Student: The target is a DUF982 domain-containing protein from Rhizobium: MQTIWKKPVTLALEGPDQWVVIQTTQAATWALVEDWPTEEGPALDRACAVCADVMSGKRNREEARQAFIDAAIEAGIPIKE

The starting binder is an antibody Fv, numbered sequentially along each chain: VH: EVQLVESGGGLVQPGGSLRLSCAASGFTFSDYDMSWVRQAPGKGLEWVSVILIEGITKYADSVKGRFTISRHNSKNTLYLQMNSLRAEDTAVYYCARFDGGLDVWGQGTTVTVSS VL: DIVMTQSPSFLSASVGDRVTITCRASQGILVILAWYQQKPGKAPKLLIYATDKLQSGVPSRFSGSGSGTEFTLTISSLQPEDFATYYCQQVFSPSRNTFGQGTKLEIK

How does it sit?

Tutor: The structures are modeled, so every binding effect is a prediction, not a measurement. I label binder residues heavy or light; unlabeled residues are the target's. Heavy Val50, heavy Leu52, heavy Lys58 and light Pro94 surround Trp30 on a target helix. Heavy Glu54 reaches the Gln23–Thr24 loop, while light Leu30 and light Ile32 lie against the helix carrying Ala52.

Student: The first trial combines heavy E54L, heavy D99A and light S95T. The old residues hydrogen-bond to Gln23 and Thr24, to Met1, and to Glu34, respectively. True or false: binding changes very little.

Tutor: False; predicted binding deteriorates. Heavy Leu54 touches only Val21 and heavy Ala99 loses Met1, though light Thr95 bonds to Glu34. Losing polar contacts probably hurts. The start remains our reference, the best design so far.

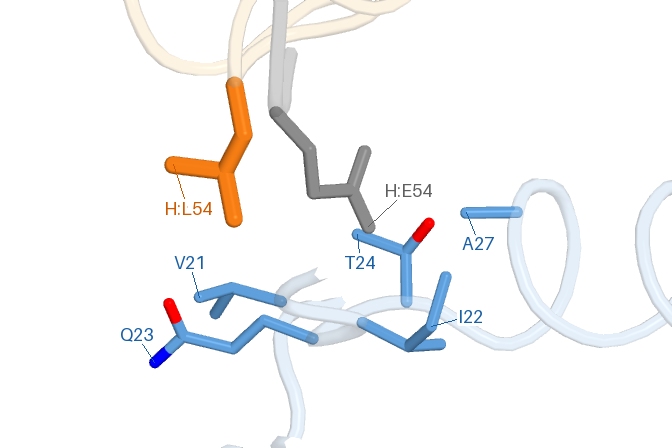
Heavy E54L near Val21, Gln23 and Thr24, with the old side chain gray, the new one orange and target residues blue. Throughout, dashed lines are the polar contacts of just the one model drawn; the description keeps to bonds found in a majority of the models.

Student: Heavy Leu52 rests on Ala27 and Trp30, and light Ser95's backbone bonds to Glu34. Which direction does binding move with heavy L52I and light S95R?

Tutor: Downward, in the prediction. Heavy Ile52 keeps both partners and light Arg95 adds a salt bridge to Glu34, but heavy Asp99 releases Met1. The local contacts don't explain the decline.

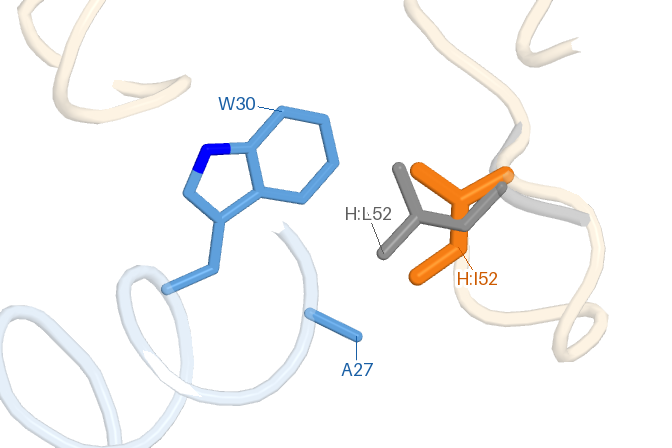
Heavy L52I beside the target's Ala27 and Trp30.

Student: Next come heavy L52W, over Ala27 and Trp30, and light V91L and S93V. Light Val91 grazes Gln26 and Met55; light Ser93 grazes Trp30, Val33 and Glu34. Is binding worse or better?

Tutor: Predicted to be far worse. No reliable binding arrangement emerges, so the new contacts are unknown. Larger side chains may crowd the helix.

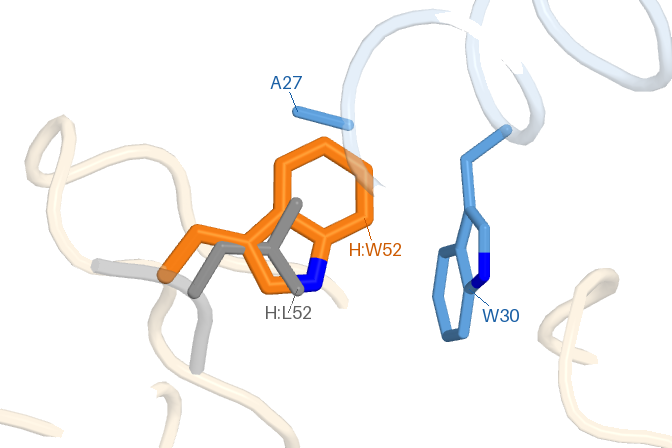
Heavy L52W beside the target's Ala27 and Trp30.

Student: Light Val31 has no lasting contact, and light Pro94 leans on Trp30 and Glu34. Is the binder improved by light V31T and P94S?

Tutor: It appears so in the model, and this becomes the reference. Light Thr31 brushes Ala52, while light Ser94 bonds to Glu34 through backbone and side chain. Light Val91 gains a backbone bond to Trp30, although heavy Lys58 and light Phe92 lose some packing. Serine offers an amide hydrogen and a hydroxyl that proline lacks, plausibly suiting the carboxylate, but neither edit is tested alone.

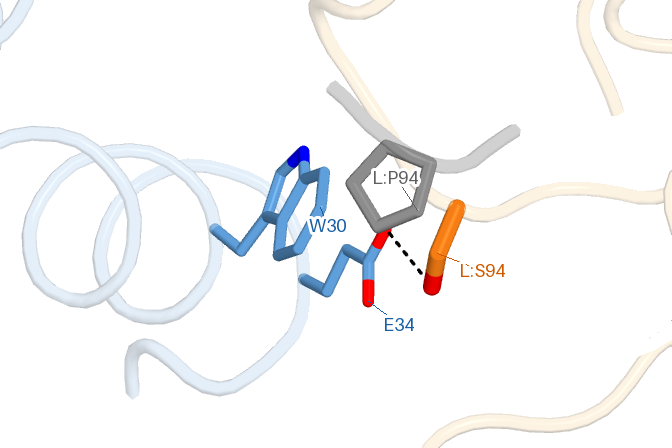
Light P94S with the target's Trp30 and Glu34.

Student: Heavy Glu54 holds Gln23 and Thr24, heavy Lys58 forms salt bridges with Glu34 and Asp35, and light Val91 bonds to Trp30. Would a variant with heavy E54D, heavy K58Y and light V91E lose grip?

Tutor: Yes, its predicted grip loosens greatly, and it cannot be placed with confidence. Removing a positive charge and adding a negative one near an acidic patch may be responsible.

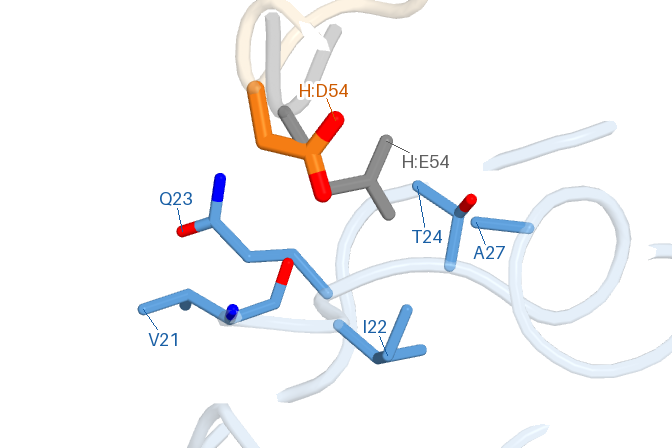
Heavy E54D laid onto the earlier design's pose, near Ile22, Gln23 and Thr24.

Student: Heavy K58S replaces that same partner of Glu34 and Asp35, and light S94N replaces the serine bonded to Glu34. True or false: little changes.

Tutor: False; computed binding deteriorates sharply, with no dependable pose. Both trials that remove heavy Lys58 fare badly, suggesting its salt bridges matter, though other edits accompany it each time.

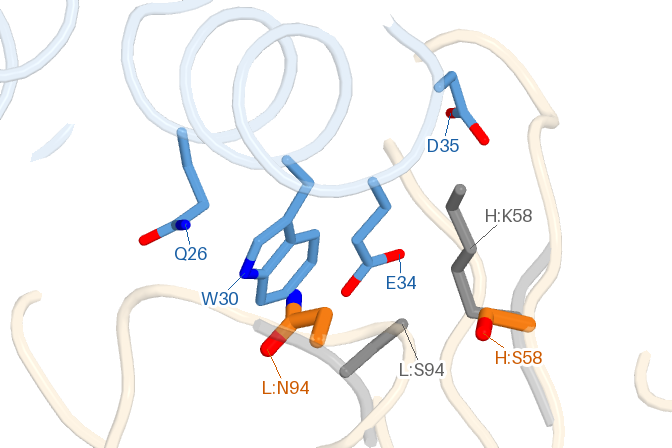
Light S94N and heavy K58S laid onto the earlier design's pose, near Trp30, Glu34 and Asp35.

Student: Which way does binding move with heavy L52F over Ala27 and Trp30, heavy E54D at the Gln23–Thr24 loop, and light V91E at the backbone bond to Trp30?

Tutor: Steeply downward, by prediction. Heavy Phe52 adds contact with Gln26, and light Glu91 keeps the backbone bond. Heavy Asp54 holds Gln23 but loses Thr24, perhaps because aspartate is one carbon shorter.

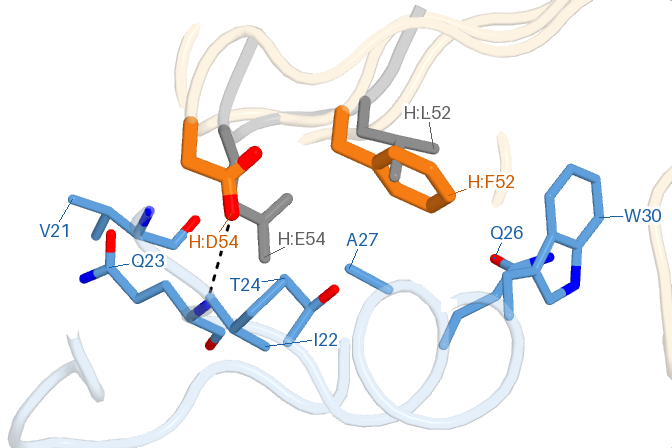
Heavy E54D and L52F with Gln23, Thr24, Gln26, Ala27 and Trp30.

Student: And with only heavy E54D and light V91E, at those same loop and Trp30 contacts: worse or better than the reference?

Tutor: Worse, as modeled. Heavy Asp54 touches Gln23 without hydrogen bonds, and heavy Phe98 leaves Gln26. New contacts from CDR-H1 to Met1 and Gln2 apparently don't compensate. The milder decline suggests heavy Phe52 is an extra burden alongside these two edits.

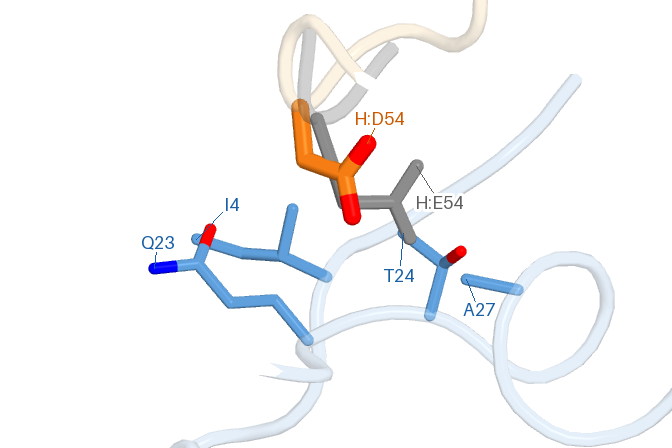
Heavy E54D near Ile4, Gln23 and Thr24, with the old binder laid onto the new pose.

Student: Light Ile32, in CDR-L1, sits against Ala52 and Met55. Does light I32F improve the binder?

Tutor: It appears so, by a large predicted margin, and this becomes the reference. Light Phe32 keeps both partners and reaches Thr29 and Cys51, while light Val91 gains a backbone bond to Gln26. The ring probably fills a largely nonpolar space between the helices.

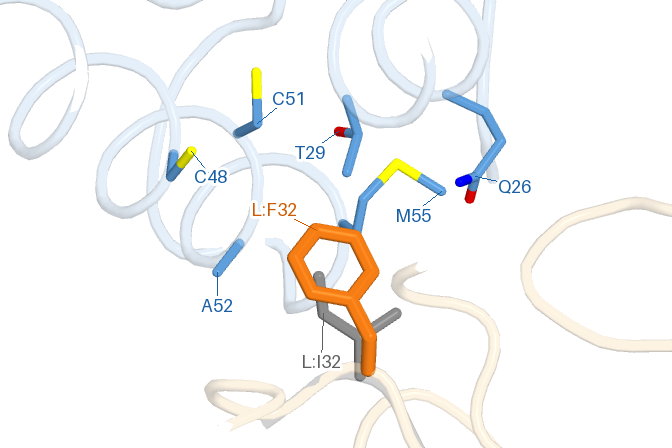
Light I32F among Thr29, Cys51, Ala52 and Met55.

Student: Light Val91's backbone bonds to Gln26 and Trp30; light Ser94 touches Trp30 and bonds to Glu34. Would light V91D with S94P loosen the grip?

Tutor: No, the expected grip stays about the same, and the reference stands. Light Asp91 keeps only the Trp30 bond, and light Pro94 rests on Trp30 and Glu34. Light Ser95 picks up a bond to Glu34, possibly compensating. So light Ser94 seems dispensable here.

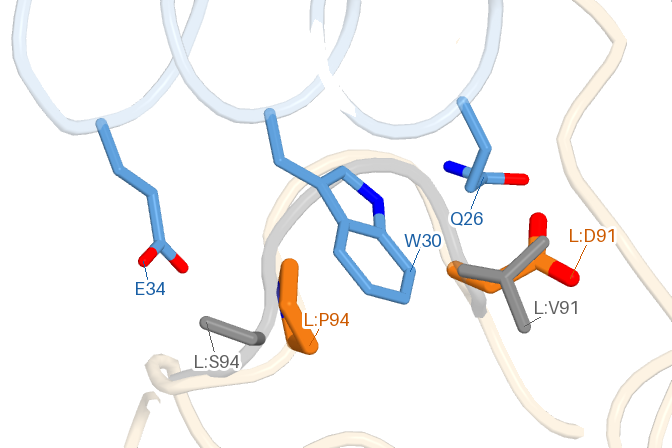
Light S94P and V91D with Gln26, Trp30 and Glu34.

Student: Heavy Asp33 skims Gln26, heavy Asp99 touches Met1, and light Phe92 touches Val33. True or false: heavy D33T, heavy D99K and light F92M together change little.

Tutor: False; modeled binding falls a long way. Light Met92 retains Val33, but neither new heavy residue holds a contact. The aspartates may contribute electrostatically, though the blame cannot be divided.

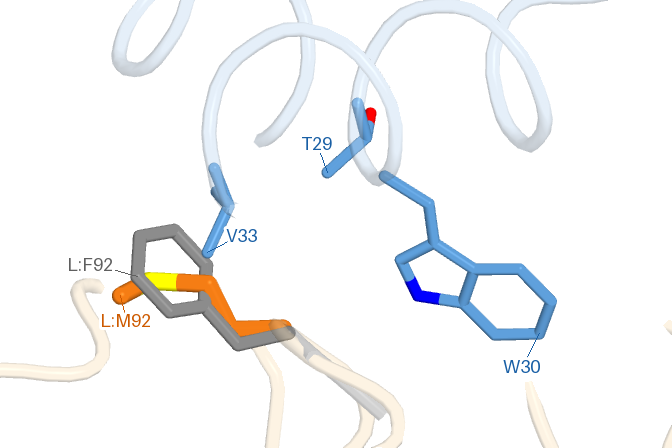
Light F92M near Thr29, Trp30 and Val33.

Student: Where does binding go with light F92N alone, replacing the ring on Val33?

Tutor: Downward, the prediction says. Light Asn92 leaves Val33, bonds to Gln26 and touches Thr29, while heavy Ile53 loses Ile4 and Thr24. The new hydrogen bond seems a poor trade for nonpolar packing.

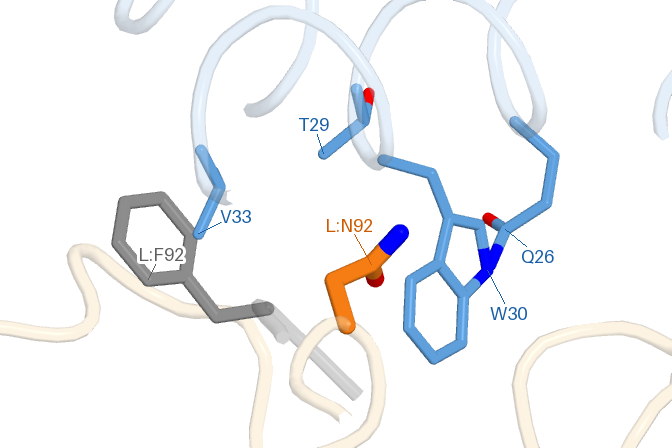
Light F92N near Gln26, Thr29 and Val33.

Student: Light Ser93 now hydrogen-bonds to Glu34. Is binding worse or better with light S93V?

Tutor: Neither; predicted binding is essentially unchanged, so the reference stays. Light Val93 lies against Glu34 instead. That bond is probably expendable because Glu34 has other partners.

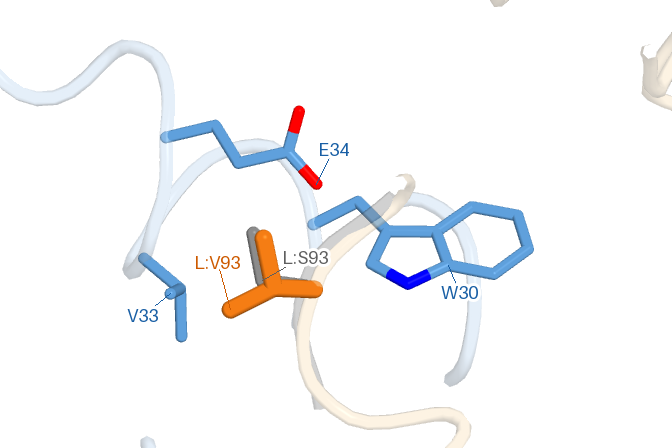
Light S93V beside Trp30, Val33 and Glu34.

Student: Light Phe32 spans Thr29, Cys51, Ala52 and Met55, and light Tyr49, in the framework, grazes Met1 and Met55. Do light F32I and Y49Q improve things?

Tutor: It appears not; computed binding worsens. Light Ile32 reaches only Ala52 and Met55, and light Gln49 makes no lasting contact. This fits the ring being valuable, although the framework edit may contribute.

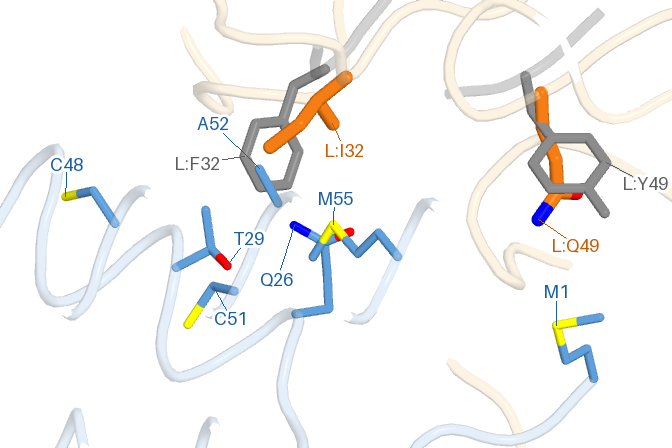
Light F32I and Y49Q with Met1, Thr29, Cys51, Ala52 and Met55.

Student: Heavy Leu52 covers Ala27 and Trp30, heavy Gly100 brushes Met55, and light Thr51 has no stable partner. Would heavy L52F, heavy G100A and light T51A cost grip?

Tutor: No, the predicted grip tightens, making this the reference. Heavy Phe52 adds packing on Gln26, which also gains hydrogen bonds from heavy Asp33 and the backbone of heavy Ala100. Heavy Trp47 and heavy Lys58 close in on Trp30. Light Ala51 has no stable partner either, and some light-chain hydrogen bonds disappear. A closer fit around Gln26 and Trp30 may explain the gain, but the credit belongs to the combination, since heavy L52F seems harmful in other company.

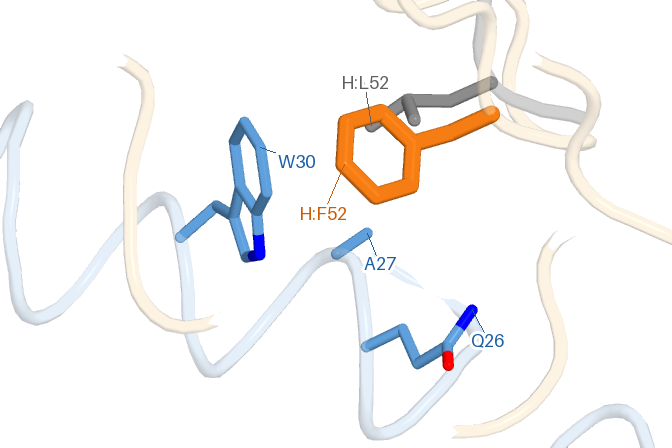
Heavy L52F with Gln26, Ala27 and Trp30.

Student: Which design is best overall?

Tutor: That one, predicted to bind far better than the start, with a confidently modeled interface. It carries heavy L52F and G100A with light V31T, I32F, T51A and P94S: VH: EVQLVESGGGLVQPGGSLRLSCAASGFTFSDYDMSWVRQAPGKGLEWVSVIFIEGITKYADSVKGRFTISRHNSKNTLYLQMNSLRAEDTAVYYCARFDAGLDVWGQGTTVTVSS VL: DIVMTQSPSFLSASVGDRVTITCRASQGILTFLAWYQQKPGKAPKLLIYAADKLQSGVPSRFSGSGSGTEFTLTISSLQPEDFATYYCQQVFSSSRNTFGQGTKLEIK

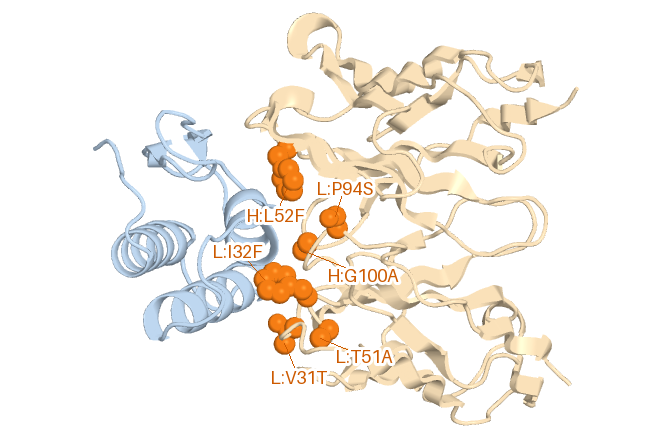
The final complex, target pale blue and binder pale orange, with side chains that differ from the start as orange spheres.

Student: What does this target want from a binder?

Tutor: Most clearly, the predictions favor phenylalanine at light 32, bridging Thr29 and the helix carrying Cys51, Ala52 and Met55. They also favor light Phe92 against Val33, and nonpolar packing around Trp30 from heavy Trp47, heavy Val50 and heavy 52, where leucine or phenylalanine serves depending on the other edits.

On the weaker evidence of combined edits, they favor a full-length glutamate at heavy 54 for Gln23 and Thr24, lysine at heavy 58 for Glu34 and Asp35, and aspartates at heavy 33 and 99. Hydrogen bonds from CDR-H3 to Gln26 and from CDR-L3 to Glu34 look useful, with some latitude at light 93 and 94.

They disfavor shrinking light Phe32, putting a small polar residue at light 92, shortening heavy Glu54 or making it nonpolar, removing the charge at heavy 58, and enlarging heavy 52 and light 91 together.